# Shaping an antibody interface against a pyridoxamine 5'-phosphate oxidase domain

The target is a pyridoxamine 5'-phosphate oxidase N-terminal domain-containing protein. Its site combines a helical stretch of hydrophobic and basic residues with neighboring loops, and the binder is an antibody Fv. All structures and binding effects here are computed estimates that have not been tested by experiment.

Target sequence: MDAWTALGEGKYLLVTTFKRDGTPVATPVWVAVDGTDLVFWTVRDSWKVKRLRRDPRVEVGPSDLRGNPLGPSTAARARLLDDPTSERVRRLIQRKYGILGRLTIGGSRLRRGTKGTIGVAISQDPPPA

Starting antibody: VH: QITLKESGPTLVKPTQTLTLTCTFSGFTLSLGRVFISWIRQPPGKALEWLALISSYGFSYNNPSLKSRLTVTKDTSKNQVVLTMTNMDPVDTATYYCARLDIAQPFDYWGQGTLVTVSS VL: DIQMTQSPSSLSTSVGDRVTITCRASQGNIFYLAWYQQKPGKAPKLLIYEGSRLGSGVASRFSGSGSGTDFTFTISSLQPEDVATYFCQQYLGDDITFGQGTKLEIK

Modelled complex:
């Protein structure tokens, strides 16, 4: 299992996004593997999503629940997913995290509606120069 | 200080509905982190998970008992209520409520209440 | 359904001995495996979580290891107060399951 896939198989992924002034903001997320991508799910109306709309660059690394890094980070690129693909991501997360994933996603749907959250895909390979 | 306490009848007759209340203090439920669970233990047997409930009242019941269980919460009273229909003598057990924190699952338990199902 | 099978079902040993209890899941790659101690008439007490992490206020003689489907719980040096039943517990898939328990006694 390569280092990239291992990030998606870990308990939490630390996803670093960047403010306009370059300030890094790291957040721990639940993650799954979707083909060659790492995917996670987050609140659509969040600062993380606003930052990703402007700047798709991220750094990713292994994390604990509280966001403490457990290893080195790797540069990558993120993209926001459409509604059908976001639903697949929610199902991947539910499958990986079991009953707690089901409760968390179900509770979020009750509070926010299905469109209140969005999936994000992270690709390892920056474009060739 | 975190506490949980079960309350309700200790004796029910077969076919009756059991209603138990868990009163908790010292913490709040939170989406994605902190839940309340009902768990039972027949005398001398393994623990059996019954249900979980989230801060927004979304619950998930043990599939083997799904149609018999209802779990609700009353946030204003810090209470979670378990209702279990069609009780049978095999349902005789100590019933616990417990806090599930995703970081340390079932880190705090109530003392339990023995419910006997008998004619 | 994921079944948790503990071994042995009972164990009798001496104060100071090393105790080892195993727990095997029937399937899955378990992230959230916990070990509990239960004394007669009392609620379970969390000892180990996430397979190997020590719970708050838990003595260091207790430890856990393993991953995937195979997990081990160890008491490095048995003390008289450790007489209890020990359970593993997981949550993956559609439910939460506990092992059937291991009753630990002192000779």
């Amino acid at each position: 299992m390569d280092a990239w896939t291992a990030l998606g198989e870990g308990k939490y992924l630390l996803v670093t996004t960047f403010k306009r002034d370059g300030t890094p903001v790291a957040t721990p997320v639940w993650v799954a593997v979707d083909g060659t991508d790492l995917v996670f799910w987050t609140v659509r109306d969040s600062w993380k999503v606003k930052r990703l709309r402007r700047d798709p660059r991220v750094e990713v690394g292994p994390s604990d629940l509280r966001g403490n890094p457990l290893g080195p980070s790797t540069a990558a690129r993120a993209r926001l997913l459409d509604d059908p693909t976001s639903e697949r991501v929610r199902r991947l997360i539910q499958r990986k995290y079991g009953i707690l994933g089901r409760l968390t996603i179900g509770g979020s749907r009750l509070r926010r509606g299905t469109k209140g959250t969005i999936g994000v895909a992270i690709s390892q390979d920056p474009p060739p120069a | 200080q975190i506490t949980l306490k079960e309350s309700g009848p200790t004796l029910v007759k077969p076919t009756q509905t059991l209603t138990l209340t868990c009163t908790f203090s010292g913490f709040t439920l939170s989406l994605g982190r902190v839940f309340i669970s009902w768990i039972r233990q027949p005398p001398g047997k393994a623990l059996e998970w019954l249900a979980l409930i989230s801060s927004y009242g979304f619950s998930y019941n043990n599939p083997s008992l799904k149609s018999r269980l209802t779990v609700t919460k009353d946030t204003s009273k810090n209470q979670v209520v378990l209702t279990m229909t069609n009780m049978d003598p095999v349902d005789t057990a100590t019933y616990y409520c417990a806090r599930l924190d995703i970081a340390q699952p079932f880190d705090y338990w109530g003392q339990g209440t023995l419910v006997t199902v008998s004619s | 359904d994921i079944q948790m099978t503990q071994s042995p079902s009972s164990l009798s040993t001496s104060v100071g001995d090393r105790v080892t209890i195993t727990c095997r899941a029937s399937q899955g790659n378990i992230f959230y495996l916990a070990w509990y101690q239960q004394k007669p008439g009392k609620a379970p007490k969390l000892l180990i979580y996430e397979g190997s992490r020590l719970g708050s206020g838990v003595a260091s003689r207790f430890s856990g290891s393993g991953s995937g489907t195979d997990f081990t719980f160890t008491i490095s040096s048995l003390q008289p107060e450790d007489v209890a039943t020990y359970f593993c517990q997981q949550y993956l898939g559609d439910d939460i399951t506990f092992g059937q328990g291991t009753k630990l006694e002192i000779k």

H: and L: mark the antibody's heavy and light chains, and residues without a prefix belong to the target. Numbering is sequential along each chain. Each variant is made from and compared with the template, the best design so far.

## H:Gly32Asp

In CDR-H1, H:Gly32 only grazes Thr104. If we make H:Gly32Asp, do we lose predicted affinity?

No, we gain it, and this variant becomes the template. The aspartate packs against Thr104 and forms a salt bridge with Arg112. That charge pairing probably drives the gain, although nearby contacts also shift: H:Leu31 now reaches Arg111, while H:Tyr56 loses its hydrogen bond there.

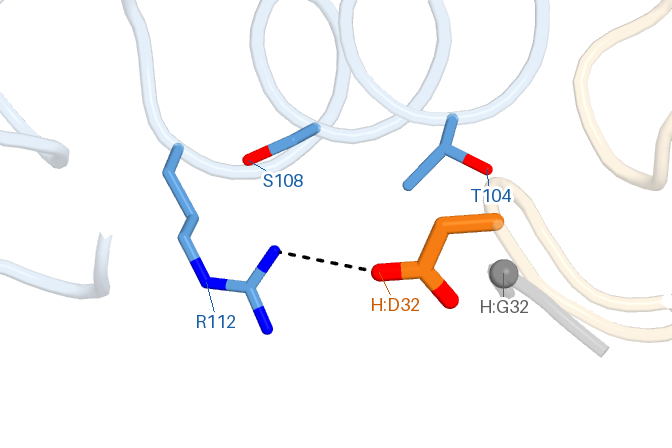
H:Gly32Asp, with the old residue in gray, the new one in orange, and target residues Thr104, Ser108 and Arg112 in blue. Here and below, any dashes link polar atoms that lie close in one sampled model; the text counts only contacts that most of the models share.

## L:Gly93Ile

L:Gly93, in CDR-L3, makes a backbone-to-backbone hydrogen bond with Ile99. True or false: the L:Gly93Ile variant is predicted to bind less tightly than the template.

True, its modeled binding is weaker. A backbone hydrogen bond to Arg102 replaces the one to Ile99, and L:Leu92 loses its backbone bond to Gly98. The branched side chain likely disturbs the close approach of the two backbones.

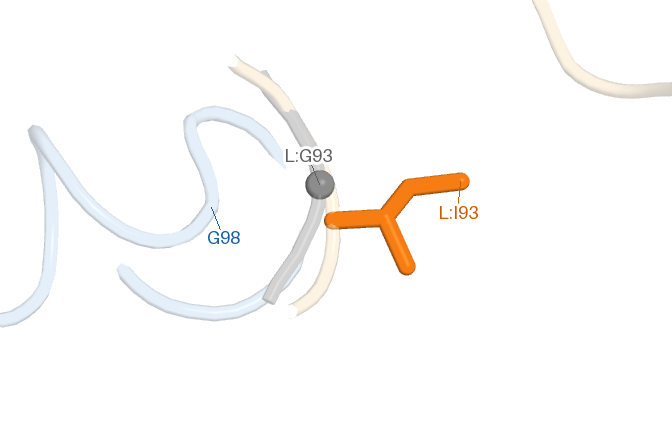
L:Gly93Ile beside target residue Gly98.

## L:Gly93Ala

L:Gly93Ala adds just a methyl group to the same glycine that bonds with Ile99. Is this variant affinity-enhancing, affinity-reducing or neutral?

It is predicted to be neutral, so the template stays. The bond to Ile99 survives, suggesting that the position has room for a small side chain.

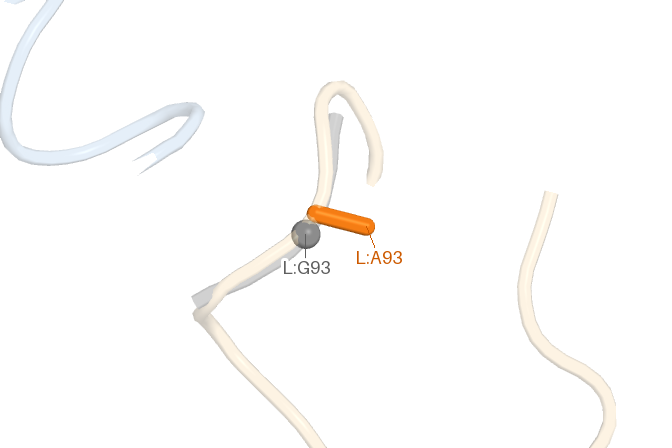
L:Gly93Ala, with no target residue near enough to be drawn.

## H:Phe35Pro

H:Phe35, in CDR-H1, rests against Leu103. Rate H:Phe35Pro: does it help, hurt or make no difference?

It hurts predicted binding badly. Proline still touches Leu103, but H:Leu31 loses contact with Gly107 and L:Phe31 with Tyr97. Proline offers less surface and constrains the backbone, which may shift how the antibody sits.

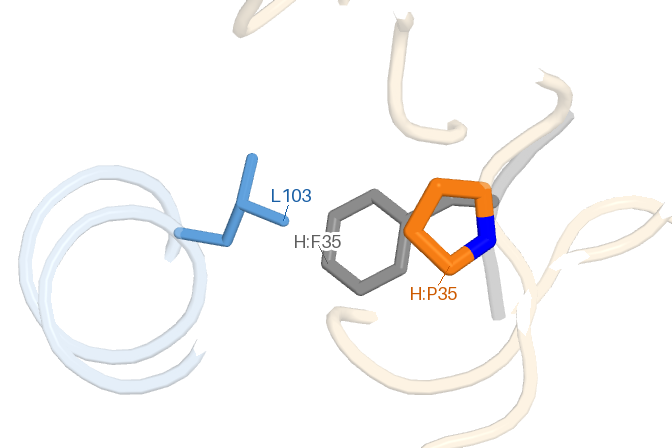
H:Phe35Pro beside target residue Leu103.

## H:Phe35Arg

H:Phe35Arg replaces the same ring on Leu103 with a long, charged side chain. Is the effect on affinity enhancing, neutral or detrimental?

The predicted effect is strongly detrimental. The variant cannot be placed reliably on the target, so its contacts are unknown. A positive charge plausibly fits poorly against a hydrophobic patch on an already basic helix.

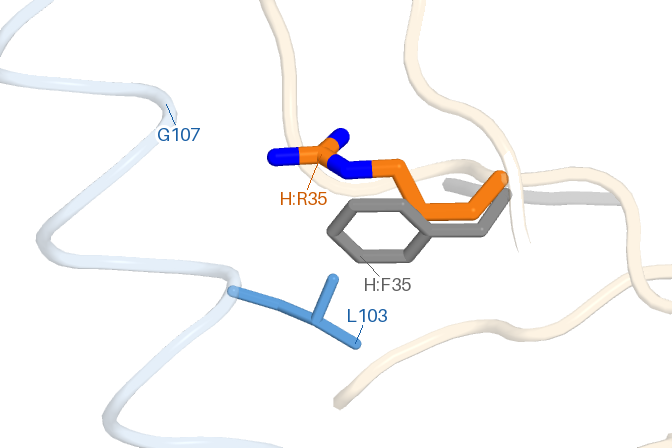
H:Phe35Arg laid onto the template's pose, with target residues Leu103 and Gly107.

## L:Phe31Asn

L:Phe31, in CDR-L1, lies against Lys11, Lys96 and Tyr97. Before L:Phe31Asn goes on the order sheet, should we expect it to hurt binding?

Yes, predicted binding suffers. Asparagine only brushes Lys11, and hydrogen bonds disappear from L:Tyr32 to Tyr12, L:Glu50 to Lys11 and L:Leu92 to Gly98. The cost may lie in this wider disturbance of the light chain's contacts.

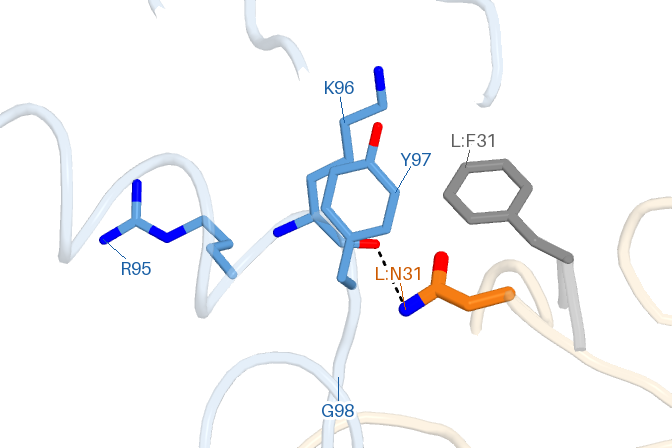
L:Phe31Asn, with the template laid onto the new pose, near target residues Arg95, Lys96, Tyr97 and Gly98.

## H:Phe58His

In CDR-H2, H:Phe58 covers Leu103, Gly106 and Leu110. If we make H:Phe58His, do we lose affinity?

No, predicted affinity is kept, and the template is unchanged. Histidine makes no lasting target contact, so the phenylalanine's packing appears to contribute little.

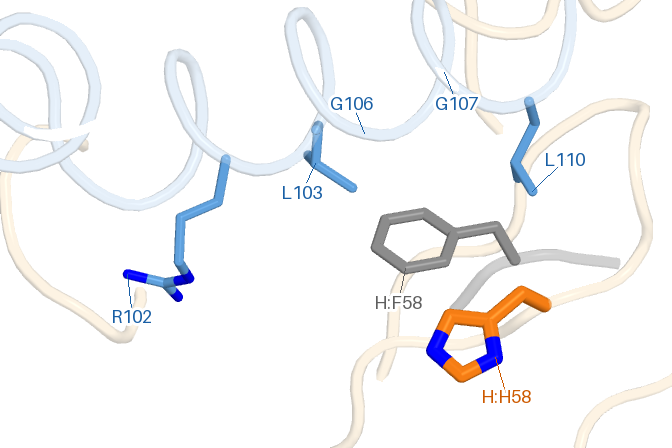
H:Phe58His with target residues Arg102, Leu103, Gly106, Gly107 and Leu110.

## L:Phe31Gly

L:Phe31Gly removes the side chain that meets Lys11, Lys96 and Tyr97. True or false: this variant binds less tightly than the template.

False; computed binding is roughly equal, and the template stays. Glycine hardly reaches Lys11, but the surrounding hydrogen bonds survive. The ring thus seems dispensable, and asparagine's penalty more likely comes from its effect on neighbors.

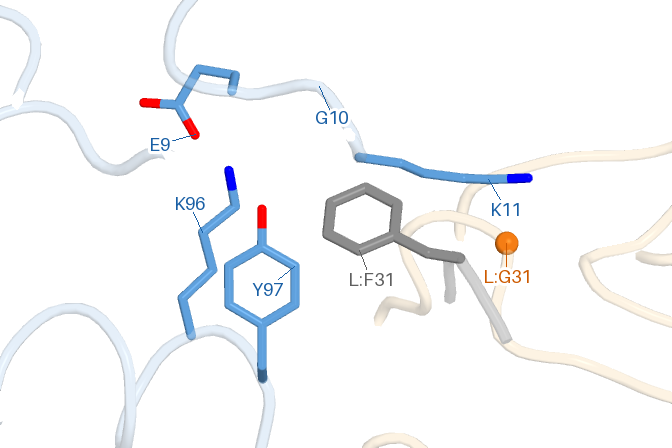
L:Phe31Gly with target residues Glu9, Gly10, Lys11, Lys96 and Tyr97.

## H:Ala103Val

H:Ala103, in CDR-H3, makes glancing contact with Leu65. Would you class H:Ala103Val as affinity-enhancing, affinity-reducing or neutral?

It is neutral in the prediction and is not carried forward. Valine does pack against Leu65, but that added contact is apparently too little to matter.

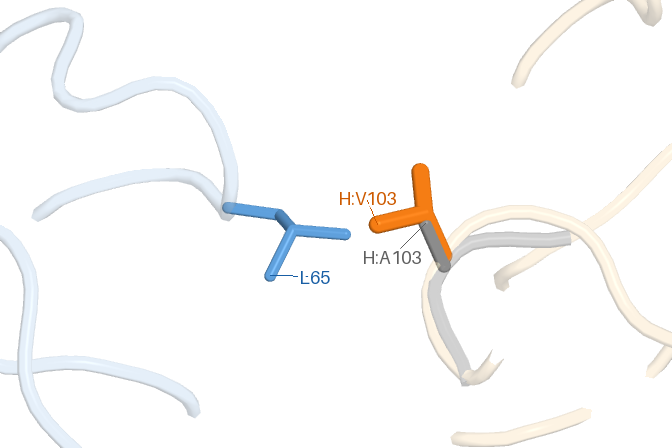
H:Ala103Val beside target residue Leu65.

## H:Asp32Tyr

H:Asp32 touches Thr104 and pairs with the charge of Arg112. Does H:Asp32Tyr help, hurt or leave binding as it is?

It hurts predicted binding. Tyrosine packs against Thr104 and Ser108, makes a backbone hydrogen bond to Thr104 and hydrogen-bonds to Arg112, while L:Leu92 loses its bond to Gly98. The added neutral contacts seem not to repay the lost salt bridge.

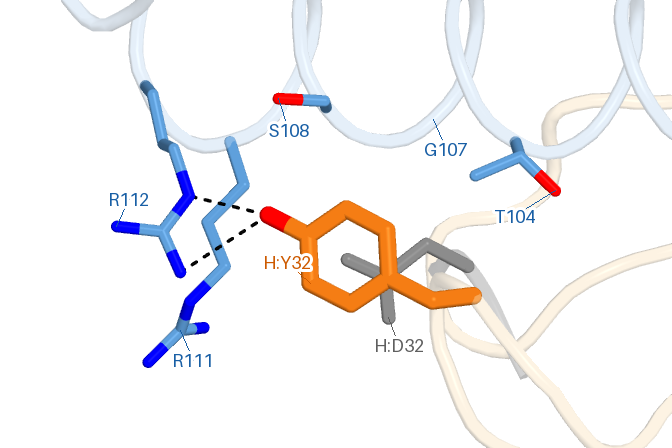
H:Asp32Tyr with target residues Thr104, Gly107, Ser108, Arg111 and Arg112.

## H:Asp32His

H:Asp32His puts a mostly uncharged ring where aspartate meets Thr104 and Arg112. Is that enhancing, neutral or detrimental?

It is detrimental to modeled affinity. Histidine keeps the Thr104 contact without the salt bridge, and several light-chain contacts rearrange. As with tyrosine, the missing negative charge is the likely cause.

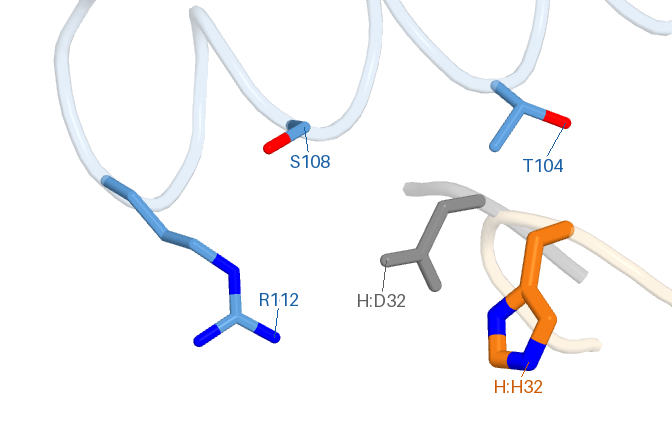
H:Asp32His with target residues Thr104, Ser108 and Arg112.

## H:Leu31Thr, H:Phe58Met and L:Phe31Asn

H:Leu31, in CDR-H1, lies along Gly107, Leu110 and Arg111. H:Phe58 meets Leu103, Gly106 and Leu110, and L:Phe31 meets Lys11, Lys96 and Tyr97. Before we order H:Leu31Thr, H:Phe58Met and L:Phe31Asn together, does the combination hurt binding?

Yes, binding is expected to suffer. Threonine has no stable contact, methionine keeps Gly106 and Leu110, and asparagine touches only Lys11, with a backbone hydrogen bond. The bonds to Tyr12 from L:Tyr32 and to Gly98 from L:Leu92 vanish, as with L:Phe31Asn alone. That substitution may explain the loss, but the others' shares are unknown.

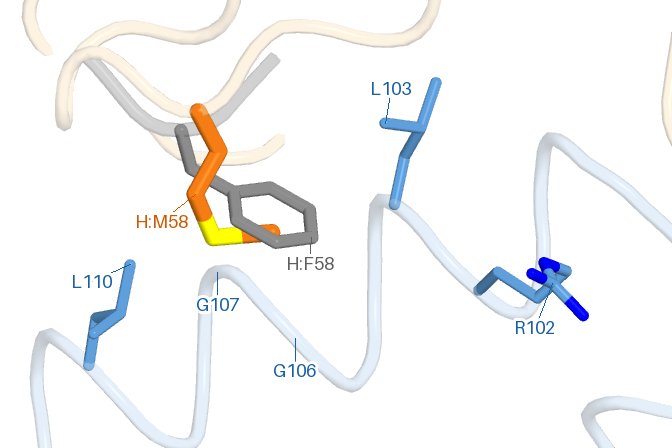
H:Phe58Met with target residues Arg102, Leu103, Gly106, Gly107 and Leu110.

## H:Leu52Trp

H:Leu52, in CDR-H2, sits against Ile99 and Leu103. If we make H:Leu52Trp, do we lose affinity?

Yes, predicted affinity falls sharply. No dependable model of the complex emerges, so contacts cannot explain the result. Tryptophan may simply be too large for the space beside the helix.

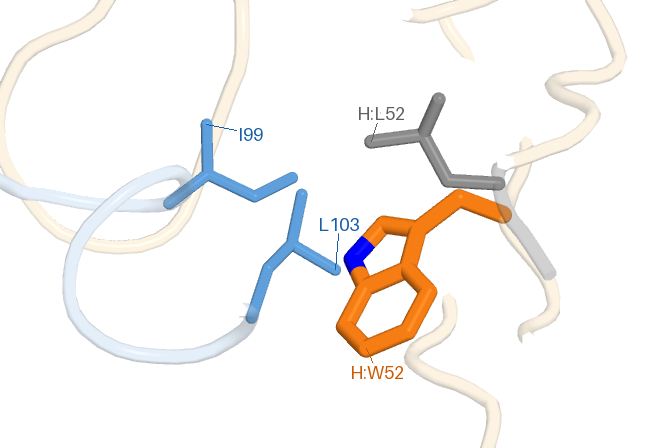
H:Leu52Trp with target residues Ile99 and Leu103.

## H:Phe35Tyr

H:Phe35Tyr adds a hydroxyl to the ring that rests on Leu103. True or false: this variant binds less tightly than the template.

True, its predicted binding is weaker. Tyrosine keeps Leu103 and adds a hydrogen bond to Thr104, while L:Phe31 loses Tyr97. Burying the hydroxyl may cost more than its bond returns, though keeping the ring is less damaging than proline or arginine.

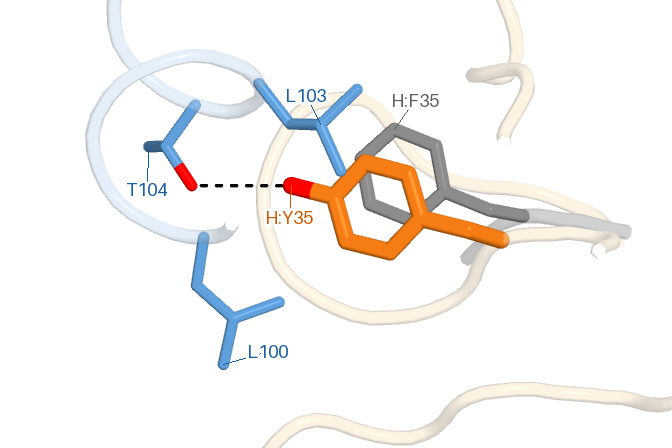
H:Phe35Tyr with target residues Leu100, Leu103 and Thr104.

## H:Asp32His, H:Leu52Val and H:Ile102Glu

H:Asp32 engages Thr104 and Arg112, H:Leu52 meets Ile99 and Leu103, and H:Ile102 in CDR-H3 touches Leu100. Is a variant combining H:Asp32His, H:Leu52Val and H:Ile102Glu affinity-enhancing, affinity-reducing or neutral?

It is computed to be neutral, and the template stays. Histidine loses the salt bridge, and valine keeps both hydrophobic contacts. Glutamate hydrogen-bonds to Tyr12 and Trp30 while packing against Trp30 and Leu100. Since H:Asp32His alone is unfavorable, the other two substitutions seem to compensate, perhaps through these bonds, but neither is tested alone.

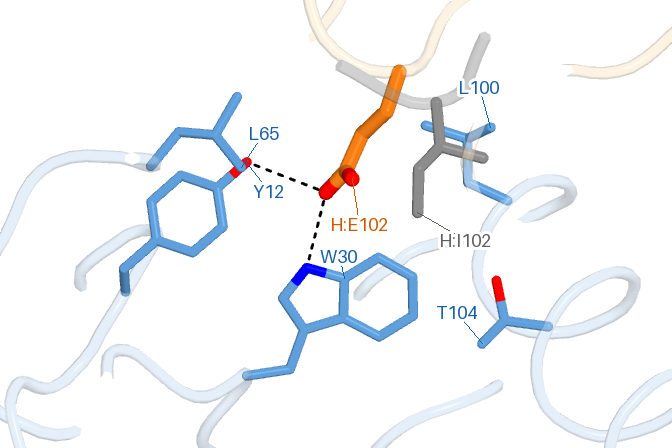
H:Ile102Glu with target residues Tyr12, Trp30, Leu65, Leu100 and Thr104.

## L:Ile96Phe

L:Ile96, in CDR-L3, leans on Ile99. Rate L:Ile96Phe: helpful, harmful or neutral?

It helps predicted binding, and this variant becomes the template. Phenylalanine reaches both Ile99 and Leu100, although H:Leu52 loses contact with Ile99. The broader ring probably covers this hydrophobic end of the helix more fully.

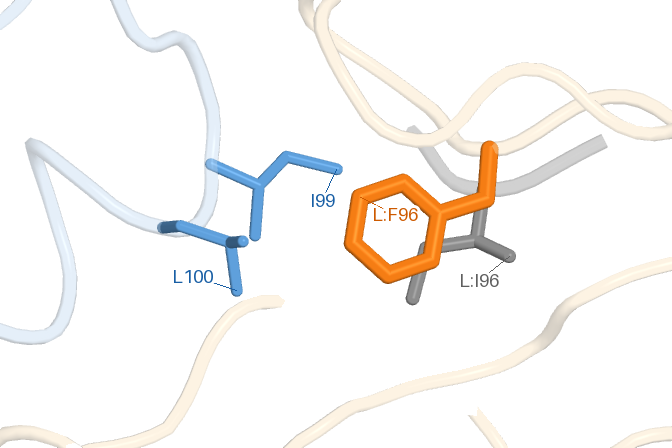
L:Ile96Phe with target residues Ile99 and Leu100.

## H:Tyr56Arg, H:Ala103Pro and L:Asp95Arg

H:Tyr56 in CDR-H2 contacts Arg111, H:Ala103 skims Leu65, and L:Asp95 in CDR-L3 just reaches Ile99. Is the joint effect of H:Tyr56Arg, H:Ala103Pro and L:Asp95Arg enhancing, neutral or detrimental?

It strongly enhances predicted affinity, and all three substitutions are kept. Proline nestles against Tyr12, Trp30 and Leu65, whereas H:Arg56 has no persistent contact and L:Arg95 only grazes Ile99. Elsewhere, H:Asp32 gains a salt bridge to Arg111 and H:Ile102 reaches Trp30. Proline's fit against the aromatic rings and the extra charge pair are plausible causes, but no single substitution can be credited.

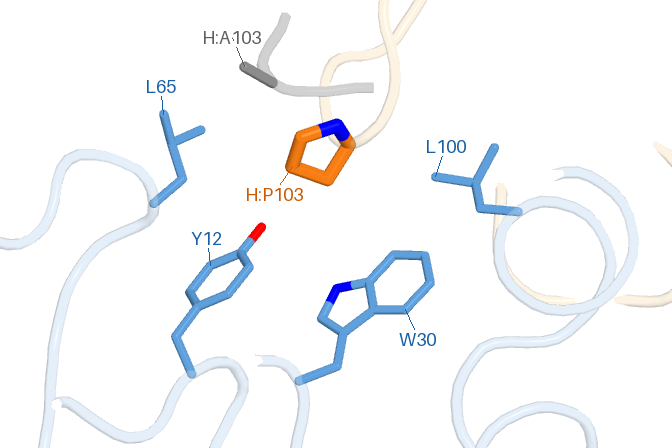
H:Ala103Pro, with the previous template laid onto the new pose, near target residues Tyr12, Trp30, Leu65 and Leu100.

## The resulting design

The best design carries H:Gly32Asp, H:Tyr56Arg, H:Ala103Pro, L:Asp95Arg and L:Ile96Phe. It is predicted to bind far better than the starting antibody, and its interface is modeled with confidence.

Final antibody: VH: QITLKESGPTLVKPTQTLTLTCTFSGFTLSLDRVFISWIRQPPGKALEWLALISSRGFSYNNPSLKSRLTVTKDTSKNQVVLTMTNMDPVDTATYYCARLDIPQPFDYWGQGTLVTVSS VL: DIQMTQSPSSLSTSVGDRVTITCRASQGNIFYLAWYQQKPGKAPKLLIYEGSRLGSGVASRFSGSGSGTDFTFTISSLQPEDVATYFCQQYLGDRFTFGQGTKLEIK

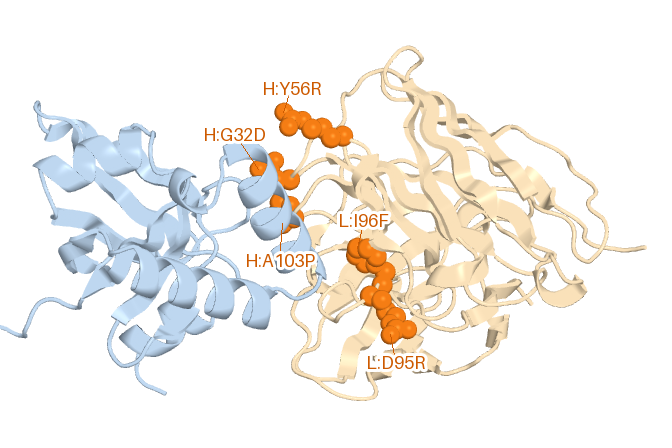
The whole final complex, with the target in pale blue, the antibody in pale orange and the side chains that differ from the start as orange spheres.

## What this target wants from a binder

The predictions favor well-fitted nonpolar side chains over Ile99, Leu100 and Leu103: the rings of H:Phe35 and L:Phe96, with a modestly sized residue such as H:Leu52 alongside. Farther along the helix, they favor a negative charge, H:Asp32, facing Arg111 and Arg112. A small residue, L:Gly93 or alanine, preserves the backbone bond to Ile99. The best combination also sets H:Pro103 against Tyr12, Trp30 and Leu65, though its separate contribution is unknown.

The predictions disfavor proline, arginine or even tyrosine in place of H:Phe35, extra bulk at H:Leu52, a large branched residue at L:Gly93, and loss of the charge at H:Asp32. The phenyl rings of H:Phe58 and L:Phe31 appear replaceable despite their contacts, although asparagine is best avoided at the latter. Added contacts alone are a poor guide, because predicted gains seem to depend on matching the local shape and charge.